The target is a GNAT-family N-acetylglutamate synthase from Alphaproteobacteria, or possibly one domain of it: MIRRAKAGDAVALARCIDDAYAPYRSRIADLPAVSEGIDKDIEDHLVFVAVLDDRILGGLVLVEKDGFALLANVAVDPRASGRGVGRGLIEHAEAACRQLRIDEMRLTTHVAMPENVRLYERLGWQRTGTFGNKMHMARTLPPSPTPAPNRAKGD

The starting binder is an antibody Fv: VH: QVQLQQSGPRLVRPSQTLSLTCAISGDSISNEFYILSWIRQSPSRGLEWLGRTYYVELWNNKYAVSVESRITVNPDTSRNQFTLQLNSVTPEDTALYYCARPSTEIRSGWVFGYWGQGTLVTVSS VL: QSALTQPASVSGSPGQSITISCTGTSSDIGDGRRVHWYQQHPDKAPKVLLYEVSKRPSGVSSRFSGSKSGNTASLTISGLQAEDQADYHCQSFTDNGNRVFGGGTKLTVL

Modelled complex:
């Protein structure tokens, strides 16, 4: 189940984020403290969690910006990898953007994490540039589907 | 089409709470739309965005830093309206207050296309 | 809060072109930021004049145009008319997602 994060989720979500980034810390010397301020993020931004059996399997931070939404973080518990949790979180964030009439999403990922770039590309995101160690990506959301016309049976 | 109608008192005493209501007709405040904002205008400060709410599974509030300790925006879906409460007012809160939201024709969700008529609130003893 | 800087007043004669500037920082007007313009006649609420730098809503004359260069957005009014006498406000965002307005520009048509 994917839902909005609550203030009480902050500790578990911070741990989920730290666990998701742990494999990269030995390879990326300047990896930021990606879980710092998650309690403030929950308060200020659209934060979603994927939950199973009262356990947080992943989280996503979506930040409203000038004419677009920033996908500031997506983290999945490594033990839940390959179960579609990341895709589900991103699709949930896309639905929230459509509800707010935000039709562009952006993110920045590290060039040393090429599996993330490939994941986003499979989800329809495009590379927009590289600056230093960072890959910038964007997605223009397709318009919300128009409901199919209700075809009345002939009388 | 969509109309925003404001109501509330025009005179408030210092230290009291300023309370204004914005009723929306022609659209629901909880549908696909929207970012419901309060904005005020004074000769010394011009237009000043105060805060907003929008509905994504829950109502999501954000306020300008200058007032965030004193402000609340409350949606009321049953009456299709939202309110501004500004606590502990001083004469510096004297201003023309507007509610605003995006229009339906502009795809940018943060452009204020519909405005209420404005309510001039005086904070004085 | 971060202020967008507009001239306090501008004047022009009928038929002339005038430009109103809106200057901020790279974090509120610079590369990739969107700027919106509102026109406000006396005793009326603001109305959208331009959005996303240069886009005109339906019903807004092509005499109104917009541009952006560096940290400055510009509103240009060509063929100035008496009814253009109004206040003009620019709007953008701060880095933390708050909306910010310029101080406003009073246009006088001579």

Binder residues carry H: for the heavy chain or L: for the light chain, and target residues have no prefix. Numbering is sequential along each chain. All structures and binding outcomes here are computed, and none has been tested by experiment.

The site includes a hydrophobic patch, where strand residues L46 and F48 meet helix residues A96 and L100, bordered by R4, H92 and Q99. The binder's CDR-H2 loop sits here. CDR-H1 and CDR-H3 reach R101 in a target loop, while the light chain and parts of the heavy chain meet the charged stretch E64, K65 and D66. Each variant is made from the best design so far, called the baseline, and compared with it.

What happens with the swaps H:E32->S and H:E57->S? H:E32 only grazes Q99, while H:E57 lies against R4, F48 and H92 and hydrogen-bonds to H92. The variant is predicted to bind far worse and cannot be placed reliably on the target. H:E57 had more to lose and is the likelier cause, though the swaps are not tested separately.

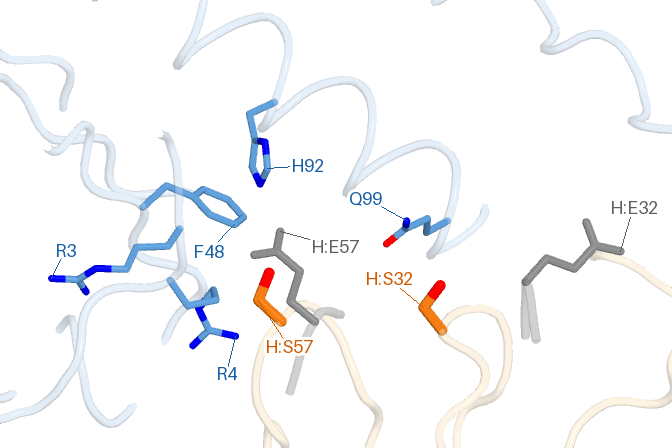
H:E57->S and H:E32->S near R4, F48, H92 and Q99, with old side chains in gray, new ones in orange and target residues in blue. Each close-up shows one of several predicted models, with close polar atoms joined by dashes; some don't hold up in repeat predictions, and the text doesn't count them.

How does the light chain take L:R34->S with L:F93->K? L:R34 makes a backbone hydrogen bond to D66 and rests on G67, and L:F93 lies against D66. Computed binding goes down sharply, and the pose becomes uncertain. A lysine near acidic D66 might look attractive, but any benefit seems to be outweighed, perhaps by lost packing.

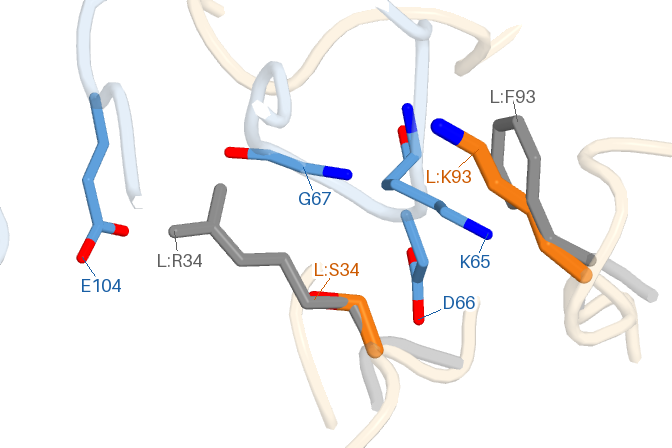
L:F93->K and L:R34->S, laid onto the baseline pose beside K65, D66 and G67.

What about combining H:V56->H, H:T104->F, L:R34->Y and L:D95->E? H:V56 nestles against L46, F48 and L100 with a backbone hydrogen bond to R4, and H:T104 brushes R101. L:R34 and L:D95 make backbone hydrogen bonds to D66 and K65, respectively. This is a far poorer predicted binder, with no dependable pose. A larger, polar histidine may fit the hydrophobic patch badly, but any of the swaps could contribute.

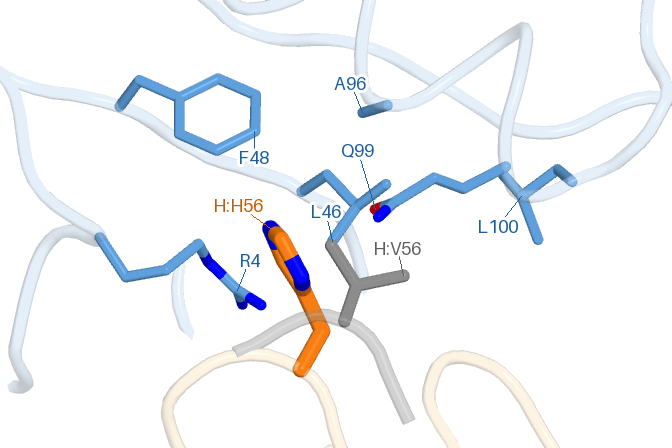
H:V56->H among R4, L46, F48, A96 and L100.

How does H:V56->Y fare alongside H:R107->N? The valine sits on the hydrophobic patch, while H:R107, in CDR-H3, scarcely reaches R101. The variant is predicted to bind worse, and its placement is uncertain. Tyrosine offers more surface, but its ring may be too large for the space that valine fills.

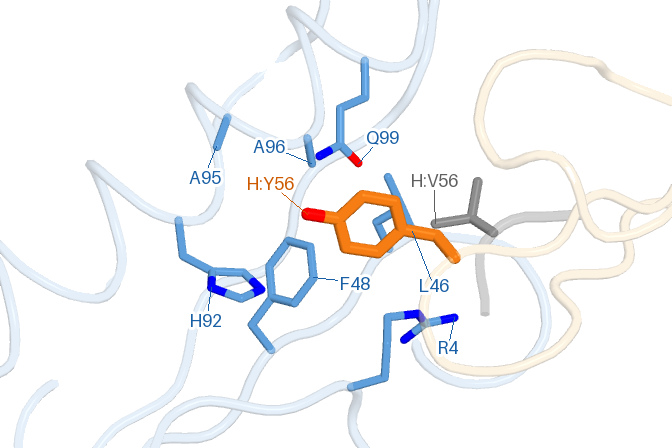
H:V56->Y with L46, F48, H92 and A96.

What follows from H:F33->Q and H:W110->R? H:F33 lightly touches Q99 and R101, and H:W110 rests against E64. Computed binding is about the same, so the baseline stays. H:Q33 lies against Q99 and forms backbone-mediated hydrogen bonds with R98 and R101. H:R110 makes a salt bridge with E64, touches I102 and hydrogen-bonds to the K65 backbone. However, the pose shifts, and CDR-H2 loses some contact with R4 and L100, which may cancel the gains.

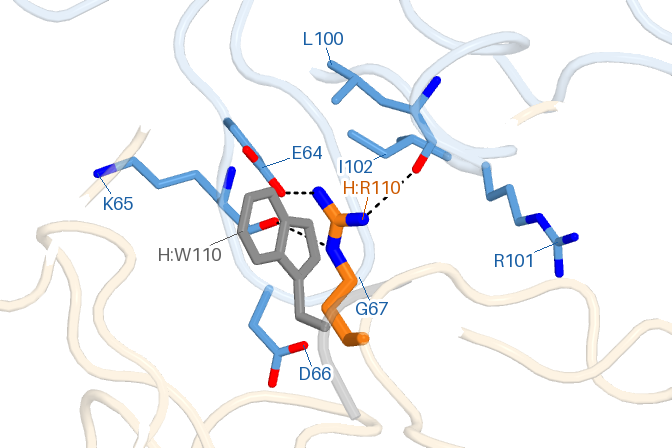
H:W110->R beside E64, K65, D66 and I102.

What do H:Y34->P and H:I35->T do in CDR-H1? H:Y34 leans on R101 and hydrogen-bonds to it, while H:I35 just reaches L100. The variant is predicted to bind better and becomes the baseline. Neither new residue keeps a steady hold on the target. Instead the pose shifts, bringing H:F33 onto L100 and H:V56 onto A96, while L:R99 loses its salt bridge with E64. The benefit is probably indirect, perhaps from a reshaped loop that seats its neighbours better.

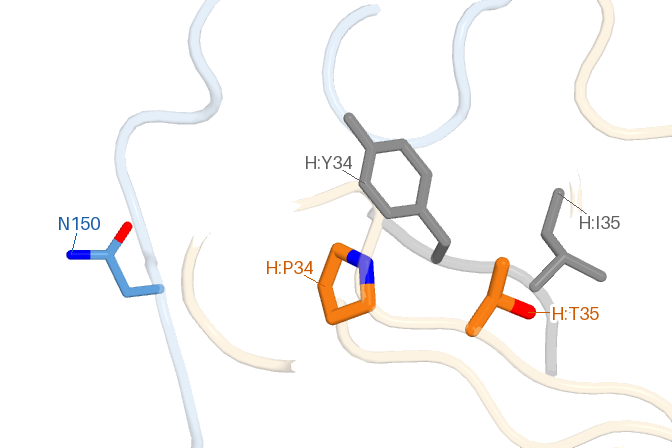
H:Y34->P and H:I35->T with N150, the old binder laid onto the new pose.

Where do H:S30->T and H:V56->S lead? H:S30 has no stable contact, and H:V56 now lies against L46, A96 and L100. Computed binding goes far down, leaving no reliable pose. Serine is small and polar, so it probably covers the patch poorly. Together with the histidine and tyrosine variants, this suggests a need for both modest size and hydrophobicity.

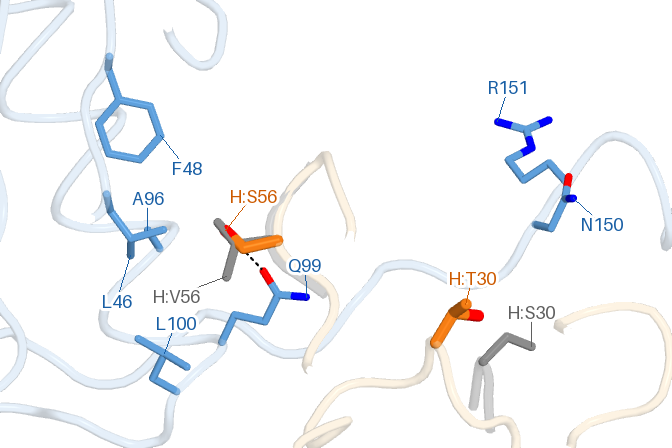
H:V56->S and H:S30->T with L46, F48, A96, L100 and N150.

What if tryptophans enter through H:Y55->W and L:D95->W? In this baseline, H:Y55 hydrogen-bonds to the A152 backbone and L:D95 grazes K65. The result is a poorer predicted binder. The new rings only skim Q99 and K65, respectively, and the shifted pose takes H:F33 off L100 and R101, although H:V56 gains F48. The added bulk seems to bring little in return for the lost hydrogen bond.

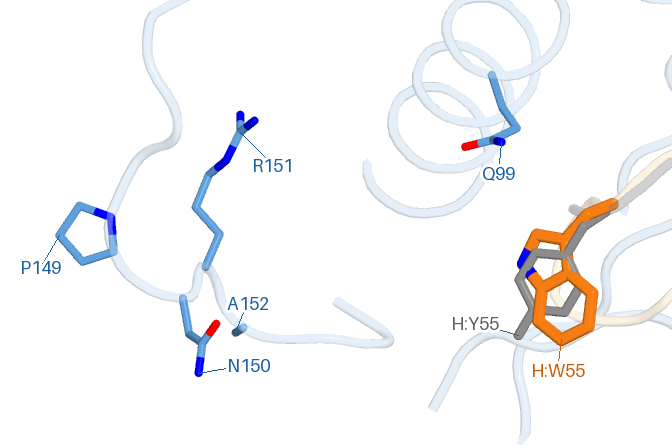
H:Y55->W near Q99, N150, R151 and A152.

How do H:E57->Q and H:P102->Y compare with the baseline? H:E57 touches R4 and hydrogen-bonds to H92, while H:P102 has marginal contact with R101. The variant is predicted to bind far worse, and no trustworthy pose emerges. Glutamine keeps glutamate's size but drops its charge, which may matter beside positive R4. Replacing the proline could also disturb CDR-H3.

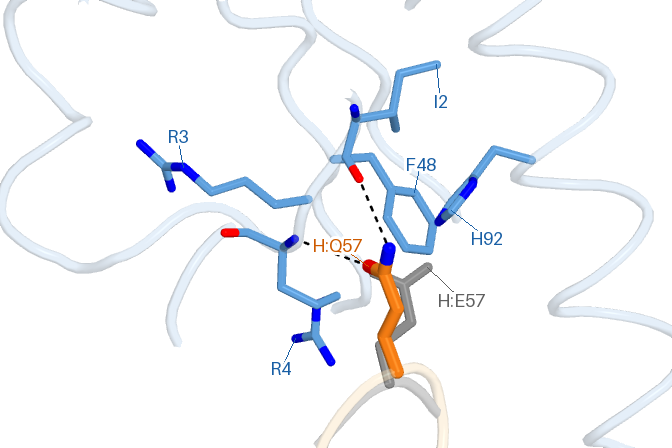
H:E57->Q beside R3, R4, F48 and H92.

What comes of H:S30->P, H:P34->Y, H:E57->G and L:N98->L together? Of the old residues, only H:E57 has steady partners, R4 and H92. Computed binding goes down steeply. None of the new residues holds the target, and H:F33 leaves L100 and R101 as the pose moves. Losing the acid is again a plausible cause, though restoring H:Y34 also undoes part of an earlier favorable pair.

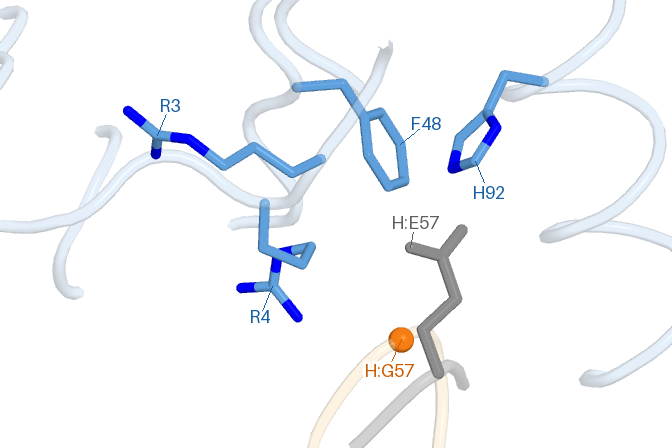
H:E57->G with R3, R4, F48 and H92.

What is the effect of H:S30->P with H:W110->Y? The serine has no lasting contact, and the tryptophan lies against E64 and D66. This variant is a poorer predicted binder. Yet in the shifted pose, H:Y110 touches E64 and hydrogen-bonds to both E64 and the K65 backbone. The contacts do not explain the decline, and the proline may share responsibility.

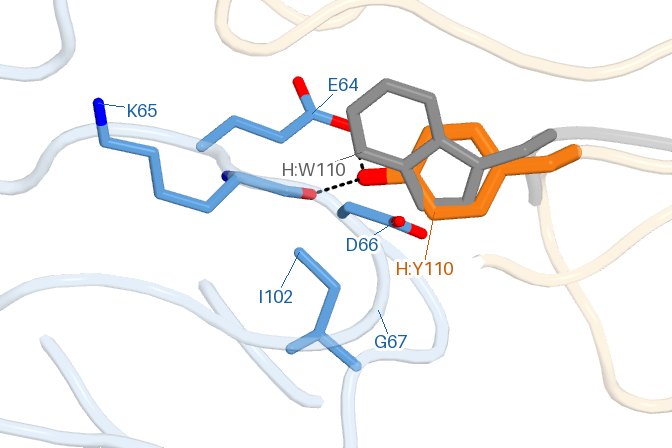
H:W110->Y beside E64, K65, D66 and I102.

What happens when H:E32->S, H:F33->S, H:E57->G and H:W110->F are combined? H:E32 now forms a salt bridge with R101, and H:F33 covers L100 and R101. H:E57 meets R4 and H92, and H:W110 meets E64 and D66. The design is predicted to bind far worse and has no settled pose. Trimming side chains from both CDR-H1 and CDR-H2 probably removes too much, so this says little about H:F110 itself.

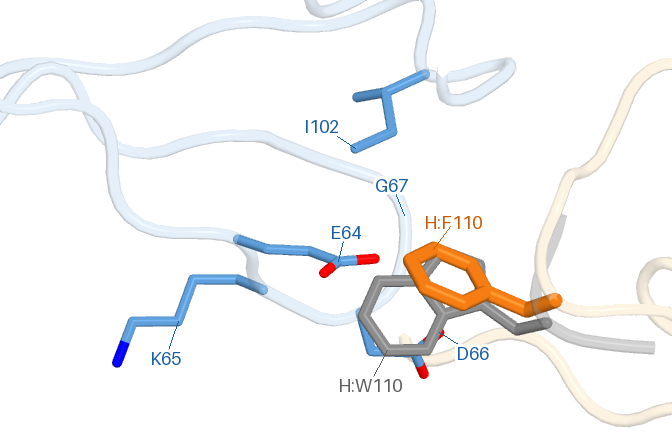
H:W110->F with E64, K65, D66 and I102.

How about H:W59->F and L:R33->H? H:W59 grazes D155 at the target's end, and L:R33 has no steady partner in this baseline. Computed binding goes down. L:H33 gains contact with F68, but H:F59 holds nothing and H:F33 comes off L100 and R101. The tryptophan may help support the heavy-chain loops, although the contacts cannot establish that.

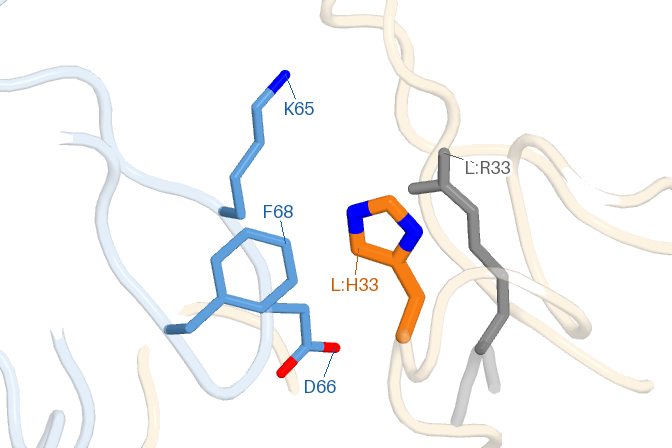
L:R33->H near K65, D66 and F68.

What do H:S30->N and H:F33->V change? H:S30 makes no consistent contact, while the H:F33 ring rests on L100 and R101. The variant is predicted to bind worse. H:N30 finds no partner and H:V33 only brushes R101, though H:W110 gains a hydrogen bond to the K65 backbone. Valine may be too short to stand in for the ring in this pose.

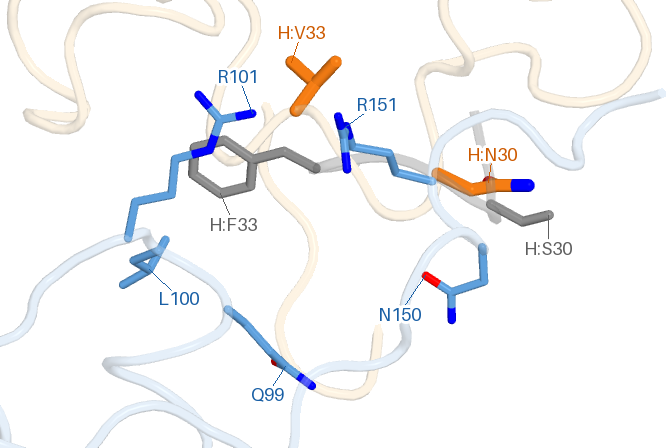
H:F33->V and H:S30->N with Q99, L100, R101 and N150.

How does the interface respond to H:E57->D and H:S103->G? H:E57 touches R4 and hydrogen-bonds to H92, and H:S103 makes a backbone hydrogen bond to R101. Computed binding goes up, and this becomes the baseline. Both new residues keep those interactions. As the pose shifts, H:V56 gains F48, and H:E32 and H:F33 make backbone hydrogen bonds to Q99. H:F33 leaves L100 and R101, so that packing appears replaceable. The shorter acid may allow a closer fit while keeping the charge, though glycine's flexibility could also be responsible.

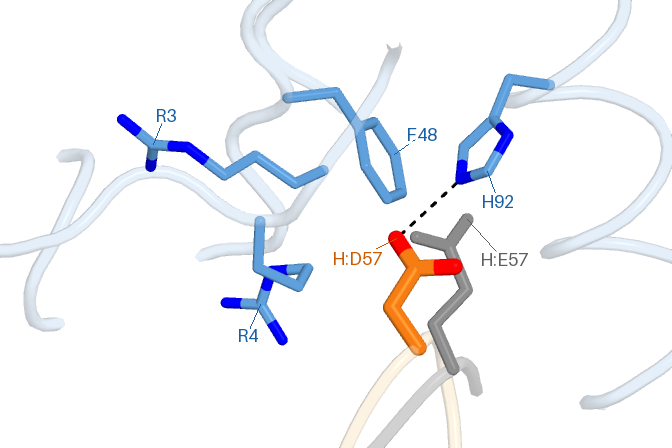
H:E57->D beside R3, R4, F48 and H92.

What results from H:Y54->F, H:L58->V, H:W110->F and L:F93->V? H:Y54 lies against L100, H:L58 against R4, H:W110 against E64, and L:F93 against K65 and D66. The variant is a better predicted binder and is carried forward as the baseline. H:F54 reaches L46 as well as L100, and H:F110 spreads across E64, K65, D66 and I102. H:V58 only grazes R4, and L:V93 keeps D66. Nearby, L:H36 gains a hydrogen bond to D66 as L:R34 loses its own, and L:D95 forms a salt bridge with K65. Smaller side chains may let this stretch settle closer, but no single swap can take the credit.

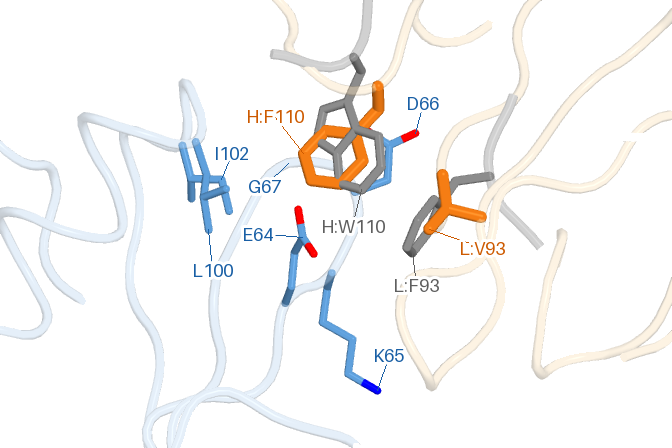
H:W110->F and L:F93->V with E64, K65, D66 and I102.

Where do H:R107->Q and L:G97->Y take the design? H:R107 lies against R101 and makes a backbone hydrogen bond to it despite their like charges, while L:G97 skims E64. The variant is predicted to bind worse. L:Y97 reaches H45, V63 and K65, but H:Q107 only brushes R101 and I102. The pose shifts, breaking the salt bridge between H:E32 and R101 and taking H:F110 off I102. These losses may outweigh both the new packing and any relief from charge repulsion.

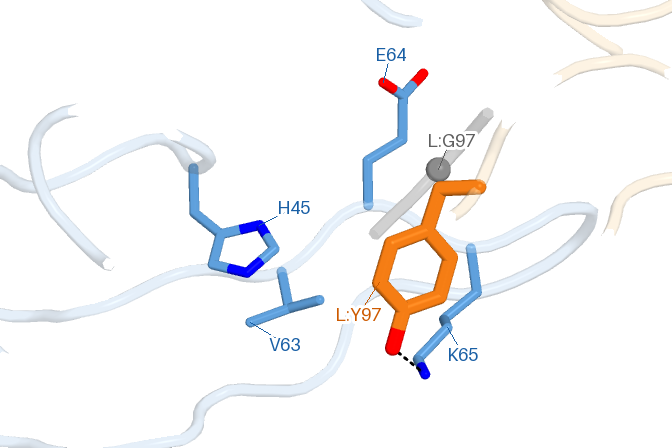
L:G97->Y beside H45, V63, E64 and K65.

The best design overall carries H:Y34->P, H:I35->T, H:Y54->F, H:E57->D, H:L58->V, H:S103->G, H:W110->F and L:F93->V. It is predicted to bind far better than the starting design, with a confidently modelled interface.

Its sequence is: VH: QVQLQQSGPRLVRPSQTLSLTCAISGDSISNEFPTLSWIRQSPSRGLEWLGRTFYVDVWNNKYAVSVESRITVNPDTSRNQFTLQLNSVTPEDTALYYCARPGTEIRSGFVFGYWGQGTLVTVSS VL: QSALTQPASVSGSPGQSITISCTGTSSDIGDGRRVHWYQQHPDKAPKVLLYEVSKRPSGVSSRFSGSKSGNTASLTISGLQAEDQADYHCQSVTDNGNRVFGGGTKLTVL

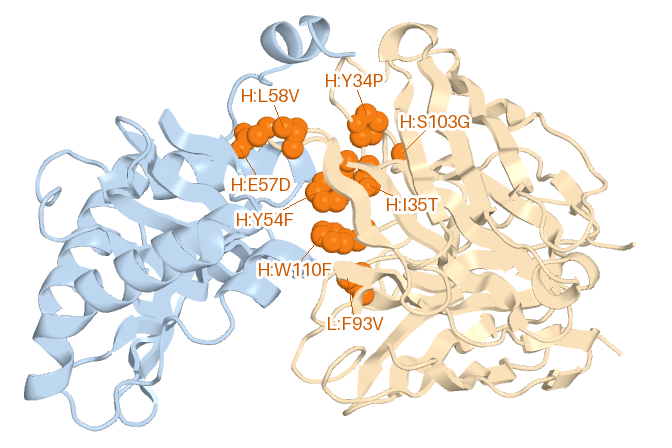
The whole final complex, with the target in pale blue, the binder in pale orange and side chains that differ from the start as orange spheres.

On this target, the predictions favor a compact hydrophobic residue at H:56 against L46, F48, A96 and L100, with phenylalanine at H:54 beside it. They also favor an acid at H:57 next to R4 and H92, which is aspartate in the best design. Around Q99 and R101, they favor an acidic H:E32, retention of H:F33 and H:R107, and backbone hydrogen bonds from CDR-H1 and CDR-H3, with H:P34 and H:T35 probably helping indirectly. Along E64 to D66, the preferred arrangement pairs moderately sized nonpolar residues, H:F110 and L:V93, with polar partners: H:R52 for E64, L:D95 for K65 and L:H36 for D66.

The predictions argue against bulky or polar residues at H:56, removing the charge at H:57, and replacing L:R34, although each of these was tried only alongside other swaps. They also caution against judging a swap by its new contacts alone, since a local gain here often comes with a shift that loosens another part of the interface.